# Fitting an antibody Fv to YaaI

The site on the *Salmonella typhimurium* UPF0412 protein YaaI poses a problem of mixed chemistry. Nonpolar side chains, which favor burial, lie among lysines, arginines and backbone groups that need polar partners once water is displaced. A binder has to accommodate both kinds across a surface of strands and loops.

Target sequence: NDHKILGVIAMPRNETNDLTLKIPVCRIVKRIQLTADHGDIELSGASVYFKTARSASQSLNVPSSIKEGQTTGWININSDNDNKRCVSKITFSGHTVNSSDMARLKVIGDD

Starting Fv: VH: QVQLQESGPGLVKPSQTLSLTCSFSGFSLSTSGQAVGWIRQPSGKGLEWLAHILWNGDTDYNPSLKSRLTISKDTSKNQVSLKITSVTAADTAVYFCARIESAEWGFDSWGQGTLVTVSS VL: DIQMTQSTSSLSASVGDRVTITCRASQSVTTNLNWYQQKPGKAVKLLIYWAFSLQSGVPSRFSGSGSGTDYTLTISSLQQEDFATYFCQQNFDDAPTFGQGTKLEIK

Structure prediction before any mutation:
């Protein structure tokens, strides 16, 4: 499987809701992984959105903490029994810890 | 190597329809995560996005211009077309087509642009 | 829609200077922001995506920063070939919009 970097978000040091990774041309993605760089990240939530789906979002089971240099396990994007859906954006709520700079949340997709 | 080339009429009279074609190579518009868009620039002014068409056929239009715009593609010819109806002098601009690749989040390859003048 | 403002339309600088170009969004775009370079007679060139990531082939003297509504493009040591117009562009929603541009001129 070829893994694609879907995007990178700079996490503010203060808790921030709905930090948006826009996928400007929607893409079929069945699961994601998250990596932290330039600091540790604490997450309070994440959601995926689909361009053409009746249901606007799916809540994602993300770990509450990602240490610098760590990669999460795979997090599935399965909204229902339809064929793969076209992901148009992913949102995250959280913040940077243990850094004077903003940590970078890298999102890796698998299709 | 990704390349895009615009072609257009050069001169269009007011109230007519402006038709533009983008011919491209080095990628396929049938591949998930690919799109082609149109951006224009009046002389000495900024860039204005007009529309884009996605690999799956979905389209997005600039809401202030949506009633006048139609974007379409012909994947067998590697072409994307834009029509702008009821043109006025305000539509005089250089028109660019550009690729969007979703992993890079931007218009990562642009054509050189084609000047369209709306004049009686 | 989301308005992008580059408050400085023209900026004069000398070769070797550190240059900062700013961009403000009318609402948070959460680092969904790109920077472009335009030179007369040349295709527009993507420089920075995701607010801080360098496009392939772009010299390391270019960098991007910012979050929320406020973003900057920095050229650490200006070169002759960097005199151009620079545009920011938000990618937060399905209707991308550009700043008005900042023209960087030789002092």
């Amino acid at each position: 499987n070829d893994h694609k970097i879907l995007g990178v978000i700079a996490m503010p040091r203060n808790e921030t809701n709905d930090l948006t990774l826009k996928i400007p041309v929607c893409r079929i993605v069945k699961r994601i992984q998250l990596t932290a760089d330039h600091g540790d990240i604490e997450l309070s939530g994440a959601s995926v959105y689909f361009k053409t789906a009746r249901s606007a979002s799916q809540s994602l089971n993300v770990p509450s903490s990602i240490k610098e240099g760590q990669t999460t396990g795979w997090i599935n994007i399965n909204s229902d029994n339809d064929n793969k859906r076209c992901v148009s954006k992913i949102t995250f709520s959280g913040h940077t810890v243990n850094s004077s700079d903003m940590a970078r949340l890298k999102v890796i997709g698998d299709d | 190597q990704v390349q895009l080339q615009e072609s257009g009429p050069g001169l269009v009279k007011p109230s007519q329809t402006l038709s533009l074609t983008c011919s491209f190579s080095g990628f396929s518009l049938s591949t998930s995560g690919q799109a082609v868009g149109w951006i224009r620039q009046p002389s000495g002014k900024g860039l204005e996005w007009l529309a884009h068409i996605l690999w799956n056929g979905d389209t997005d239009y600039n809401p202030s211009l949506k009633s006048r715009l139609t974007i379409s593609k012909d994947t067998s010819k590697n072409q994307v077309s834009l029509k702008i109806t009821s043109v006025t002098a305000a539509d005089t601009a250089v028109y660019f087509c550009a690729r969007i690749e979703s992993a890079e989040w931007g218009f990562d390859s642009w054509g050189q642009g084609t000047l369209v003048t709306v004049s009686s | 829609d989301i308005q992008m403002t580059q408050s400085t339309s023209s900026l004069s600088a000398s070769v070797g200077d550190r240059v900062t170009i700013t961009c403000r969004a009318s609402q948070s775009v959460t680092t969904n922001l790109n920077w472009y370079q335009q030179k007369p007679g040349k295709a527009v060139k993507l420089l920075i995506y995701w607010a801080f990531s360098l496009q392939s082939g772009v010299p390391s003297r270019f960098s991007g920063s910012g979050s929320g509504t406020d973003y900057t493009l920095t050229i650490s040591s200006l070169q002759q070939e960097d005199f151009a117009t620079y545009f920011c562009q938000q990618n937060f929603d399905d209707a991308p919009t550009f700043g008005q541009g900042t023209k960087l001129e030789i002092k």

All structures and binding outcomes here are computational estimates, and none has been measured. Numbering runs sequentially along each chain, not by an antibody scheme. Binder residues are marked VH or VL, and each step is compared with the incumbent, the best design so far.

## VH Trp105Gln

Q: What follows from the CDR-H3 swap VH Trp105Gln?

A: Predicted affinity rises, and the variant becomes the incumbent. The tryptophan hydrogen-bonds to the backbone of target Leu6 and rests against Pro24, whereas glutamine only grazes Pro24. These thinner contacts do not explain the gain.

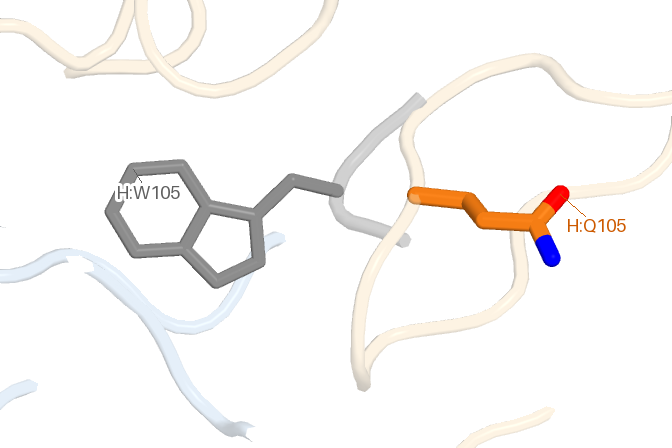
VH Trp105Gln, with the old binder laid onto the new pose; close-ups show the old side chain gray, the new one orange and any target residues blue. In every panel, a dashed line is a polar contact in that particular model; the text goes by what most predictions agree on, which may be fewer bonds.

## VH Ser102Phe and VL Asn91Ile

Q: How do VH Ser102Phe in CDR-H3 and VL Asn91Ile in CDR-L3 fare together?

A: The pair is predicted to be strongly deleterious, so the incumbent stays. The serine hydrogen-bonds to target Arg27, and the asparagine lies against target Pro24. With both made hydrophobic, the binder cannot be placed reliably, so the new contacts are unknown and neither swap can be blamed alone.

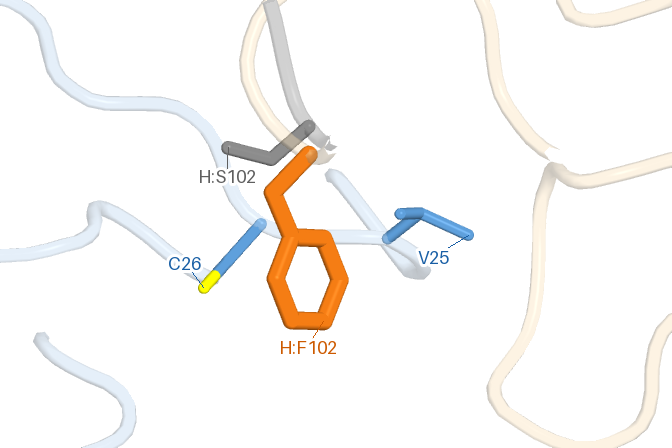
VH Ser102Phe near target Val25 and Cys26, with the old binder laid onto the new pose.

## VH Glu101Gly

Q: What does VH Glu101Gly do in CDR-H3?

A: It is expected to reduce affinity and is dropped. Glutamate forms a salt bridge with target Arg27, while glycine makes no lasting contact, and neighboring contacts rearrange. The lost charge pair may be responsible, as may the flexibility that glycine adds to a loop.

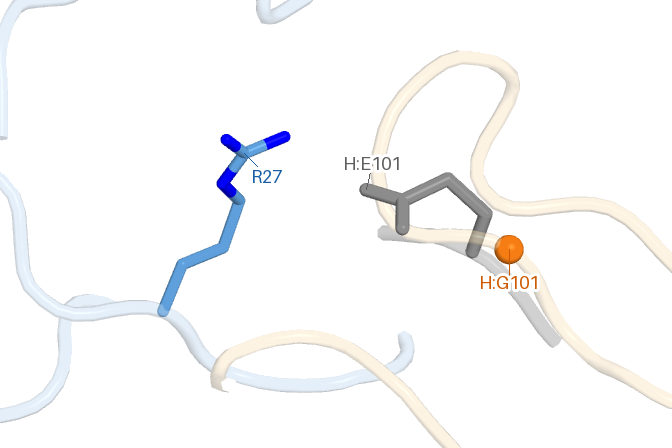
VH Glu101Gly beside target Arg27.

## VH Ser32Asn

Q: How does the calculation treat VH Ser32Asn in CDR-H1?

A: The swap is favored and carried forward. Asparagine keeps serine's hydrogen bond to the backbone of target Ile28, packs against that residue and adds a hydrogen bond to target Asp111. VH Trp55 loses its bond to the target Cys26 backbone. Reaching farther than serine plausibly helps, though no single contact is shown to be responsible.

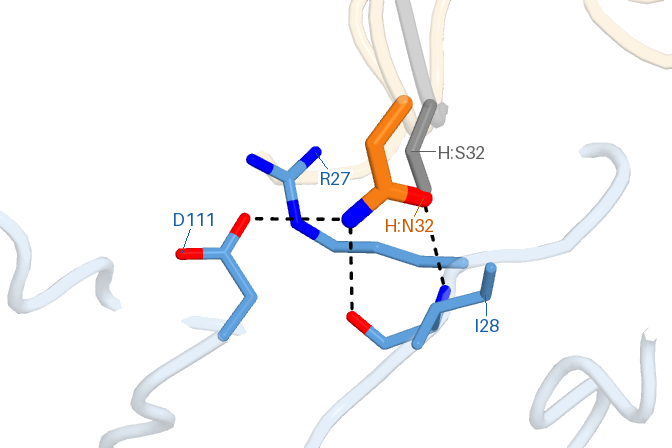
VH Ser32Asn with target Arg27, Ile28 and Asp111.

## VH Trp55Tyr

Q: What comes of exchanging aromatic rings in CDR-H2, with VH Trp55Tyr?

A: The swap is predicted to be neutral and is not kept. Tryptophan covers target Cys26, Arg27, Ile28 and Cys86, while the smaller tyrosine retains only Cys86. The contacts leave unexplained why this costs so little.

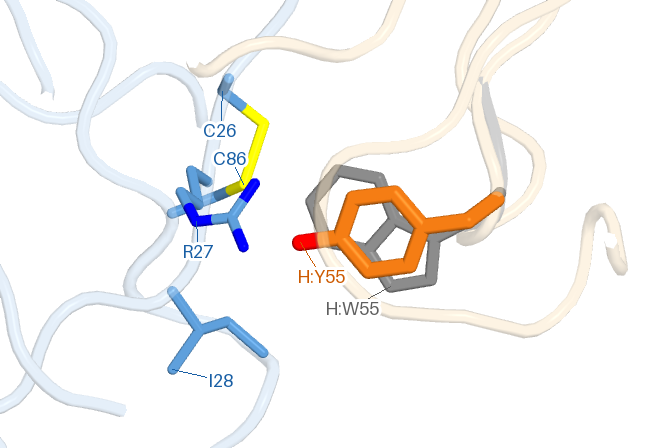
VH Trp55Tyr with target Cys26, Arg27, Ile28 and Cys86.

## VH Ala103Glu and VL Ala51Met

Q: What results from VH Ala103Glu in CDR-H3 with VL Ala51Met in CDR-L2?

A: Predicted affinity rises sharply, and both swaps join the incumbent. Alanine at VH 103 simply packs against target Lys4; glutamate keeps that packing and adds a salt bridge. Neither residue at VL 51 holds a steady target contact. Elsewhere, VL Thr30 and Thr31 gain packing on target Ile9 and Val8, while VH Glu101 loses its bridge to target Arg27. The new glutamate looks the likelier contributor, but this step does not isolate it.

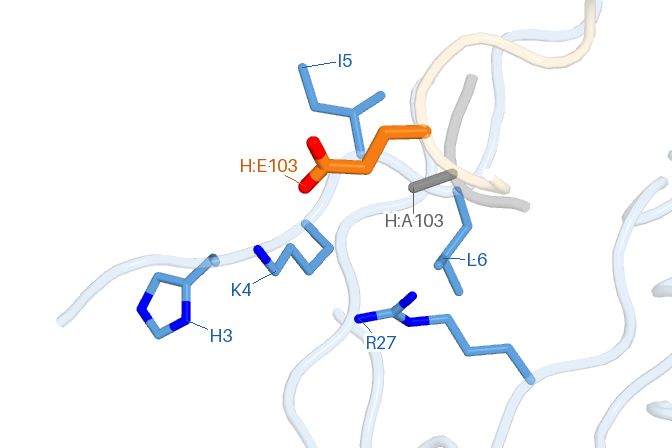
VH Ala103Glu among target His3, Lys4, Ile5, Leu6 and Arg27.

## VH Asn32Asp, Gln34Asn and Glu103Ala

Q: How do VH Asn32Asp and Gln34Asn in CDR-H1 combine with VH Glu103Ala?

A: The combination is inferior by the score and is discarded. Aspartate trades asparagine's hold on target Ile28 for salt bridges to Lys4 and Arg27, but sits near the like charge of target Asp111. VH 34 only brushes target Val25 in either form. Alanine at VH 103 gives up the packing and bridge to target Lys4 and scarcely reaches Ile5. Either that loss or charge repulsion could contribute.

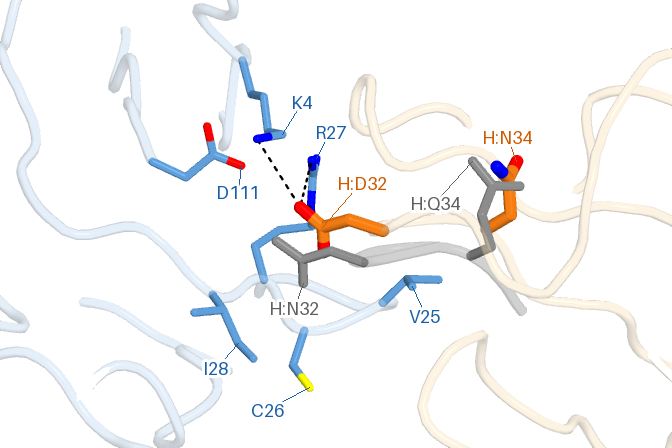
VH Asn32Asp and Gln34Asn near target Lys4, Val25, Arg27, Ile28 and Asp111.

## VH Asn32Glu and Ser102Tyr

Q: What happens with VH Asn32Glu and VH Ser102Tyr?

A: Predicted affinity is about the same, and the incumbent stands. Glutamate preserves asparagine's contacts with target Ile28 and forms a salt bridge with Arg27. Tyrosine replaces serine's hydrogen bond to target Arg27 with one to Lys4 and packs against both. VH 102 can therefore hold an aromatic ring in this setting, which casts suspicion on the earlier VL Asn91Ile, although phenylalanine lacks tyrosine's hydroxyl.

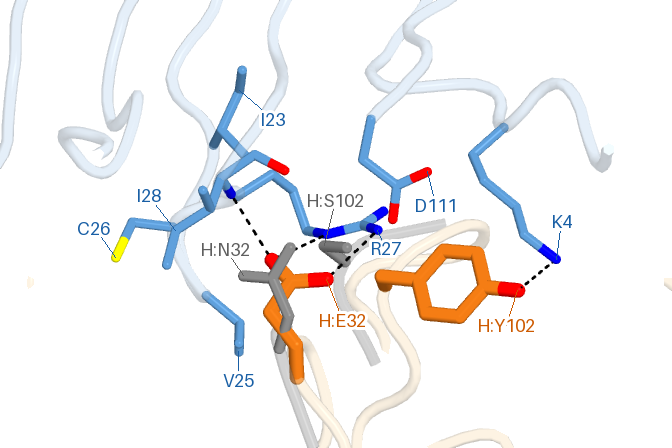
VH Asn32Glu and Ser102Tyr near target Lys4, Arg27 and Ile28.

## VH Ala35Gly and Glu103Ala

Q: What is the effect of VH Ala35Gly in CDR-H1 together with VH Glu103Ala?

A: Predicted affinity falls steeply, and neither swap is kept. Glycine retains only a trace of alanine's packing on target Val25. Alanine at VH 103 still meets target Lys4 but cannot form glutamate's salt bridge. VH Glu101 regains its bridge to target Arg27, evidently without making up the difference.

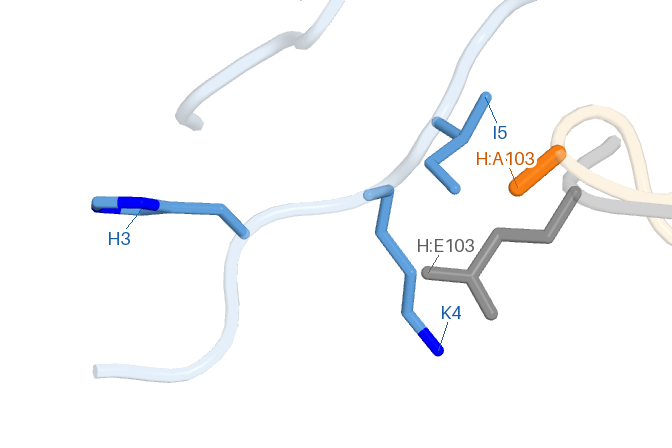
VH Glu103Ala beside target His3, Lys4 and Ile5.

## VH Ala35Gly

Q: How does VH Ala35Gly fare by itself?

A: It is predicted to be neutral, leaving the incumbent in place. Removing the methyl group ends its contact with target Val25 at little cost, which points to VH Glu103Ala as the source of the previous drop. Yet VH Glu103 loses its bridge to target Lys4 here too, so its advantage over alanine probably goes beyond that charge pair.

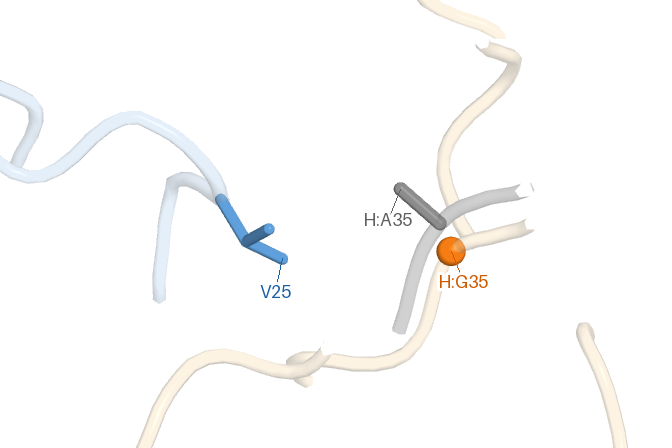
VH Ala35Gly beside target Val25.

## VH Ala35Gly and VL Pro96Trp

Q: What if VH Ala35Gly is paired with VL Pro96Trp in CDR-L3?

A: The variant is roughly level by the score and is set aside. Glycine again gives up target Val25, while tryptophan reaches target Pro24 from a position where proline has no steady contact. VH Glu103 exchanges its bridge to target Lys4 for a hydrogen bond to the Ile5 backbone. The added packing brings no net predicted gain.

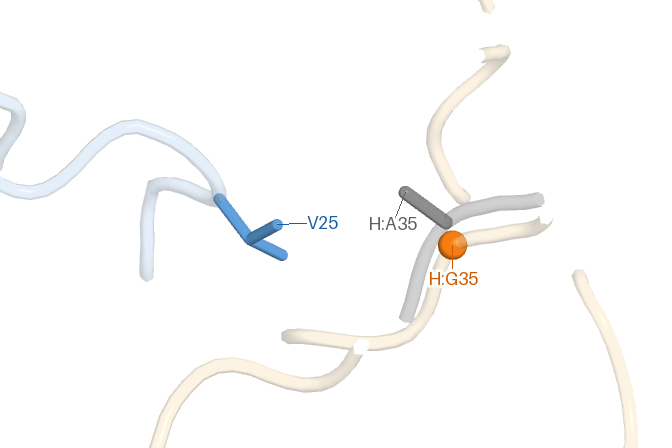
VH Ala35Gly in the paired variant, with target Val25.

## VH Asp60Glu, VL Ser53Thr and VL Pro96Trp

Q: What follows from VH Asp60Glu in CDR-H2, VL Ser53Thr in CDR-L2 and VL Pro96Trp?

A: Together they are expected to enhance affinity slightly, and all three are carried forward. Glutamate maintains aspartate's salt bridge to target Lys51 on a longer tether. Threonine grazes target Val8, where serine has no steady contact, and tryptophan again settles against target Pro24. Small improvements in fit may add up, but no swap earns individual credit. VH Glu103 once more trades its bridge to target Lys4 for the Ile5 backbone bond.

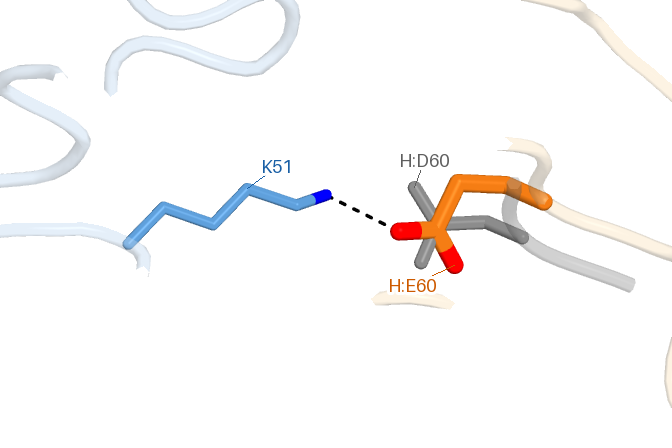
VH Asp60Glu beside target Lys51.

## VL Met51Phe

Q: What does VL Met51Phe do in CDR-L2?

A: Predicted affinity hardly moves, so methionine stays. Phenylalanine packs against target Ala10, which methionine only skims. Neighboring VL Phe52 shifts from target Ala10 to Val8, suggesting that packing is mostly redistributed.

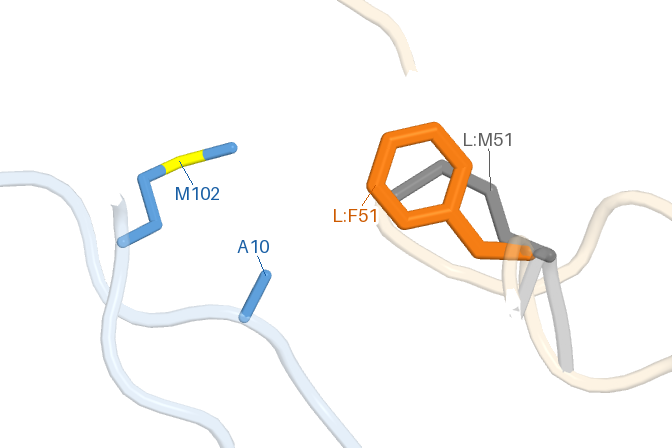
VL Met51Phe with target Ala10 and Met102.

## VH Asn32Met and Glu103Gln

Q: How do VH Asn32Met and VH Glu103Gln compare with the incumbent?

A: The calculation has no clear preference, and the incumbent remains. Methionine loses asparagine's hydrogen bonds to target Ile28 and Asp111, but lies against Arg27 and Ile28 and bonds to Arg27 through its own backbone. Glutamine, like glutamate, packs against target Lys4 and hydrogen-bonds to the Ile5 backbone. Length and hydrogen bonding may thus matter more than charge at VH 103.

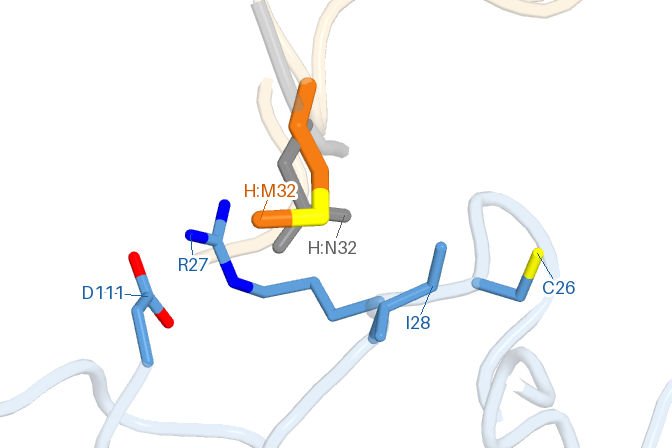
VH Asn32Met with target Cys26, Arg27, Ile28 and Asp111.

## VH Asn32Asp

Q: What is the effect of VH Asn32Asp alone?

A: It is predicted to be neutral and is not adopted. Aspartate exchanges asparagine's contacts with target Ile28 and Asp111 for a salt bridge to Lys4, which may compensate. Although the background has changed, this suggests that the earlier triple swap containing this aspartate suffered mainly from something else, plausibly VH Glu103Ala.

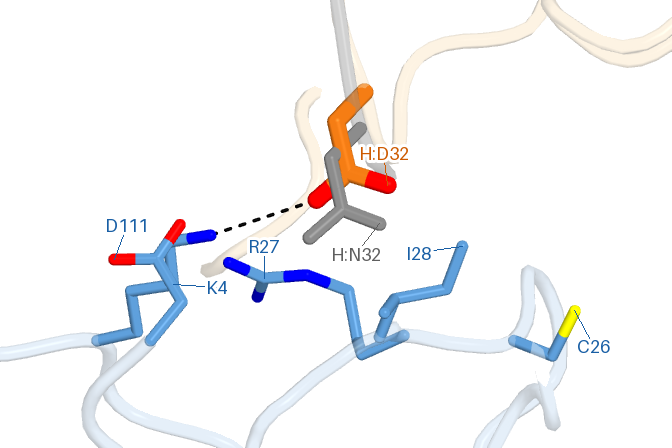
VH Asn32Asp near target Lys4, Arg27, Ile28 and Asp111.

## The resulting design

The best design carries VH Ser32Asn, Asp60Glu, Ala103Glu and Trp105Gln, with VL Ala51Met, Ser53Thr and Pro96Trp. It is far superior to the start by the score, and its interface is predicted with confidence.

Final Fv: VH: QVQLQESGPGLVKPSQTLSLTCSFSGFSLSTNGQAVGWIRQPSGKGLEWLAHILWNGDTEYNPSLKSRLTISKDTSKNQVSLKITSVTAADTAVYFCARIESEEQGFDSWGQGTLVTVSS VL: DIQMTQSTSSLSASVGDRVTITCRASQSVTTNLNWYQQKPGKAVKLLIYWMFTLQSGVPSRFSGSGSGTDYTLTISSLQQEDFATYFCQQNFDDAWTFGQGTKLEIK

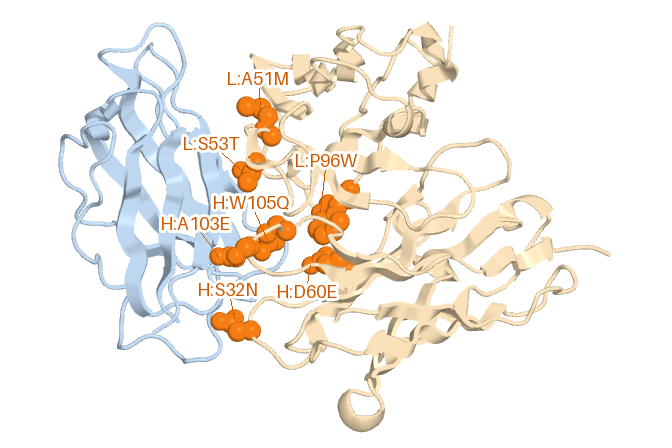
The final complex, with the target pale blue, the binder pale orange and side chains that differ from the start as orange spheres.

## What YaaI wants from a binder

The predictions favor polar side chains that both pack against the target and hydrogen-bond to its backbone. VH 103 is the clearest case: glutamate, or apparently glutamine, lies along target Lys4 and bonds to Ile5. At VH 105, glutamine is favored over tryptophan, and in the final model it covers target Ile23 to Val25 and bonds to the Val25 backbone. At VH 32, beside target Ile28, asparagine is favored over serine, while aspartate is tolerated, as are glutamate and methionine in paired swaps.

The modelled interface also surrounds target Pro24 and Val25 with VH Leu54 and Ile100 and VL Asn91 and Trp96, and pairs an acid at VH 60 with target Lys51. VL Thr30, Thr31 and Asn32 bond to the backbone of the target's strands, while VL Trp50, Phe52 and Phe92 supply aromatic packing, though no step tests these six positions.

The predictions argue against alanine at VH 103, glycine at VH 101, and combining VH Phe102 with VL Ile91. They also caution against judging a swap by one contact, since salt bridges and ring packing here often come and go with little change in predicted affinity.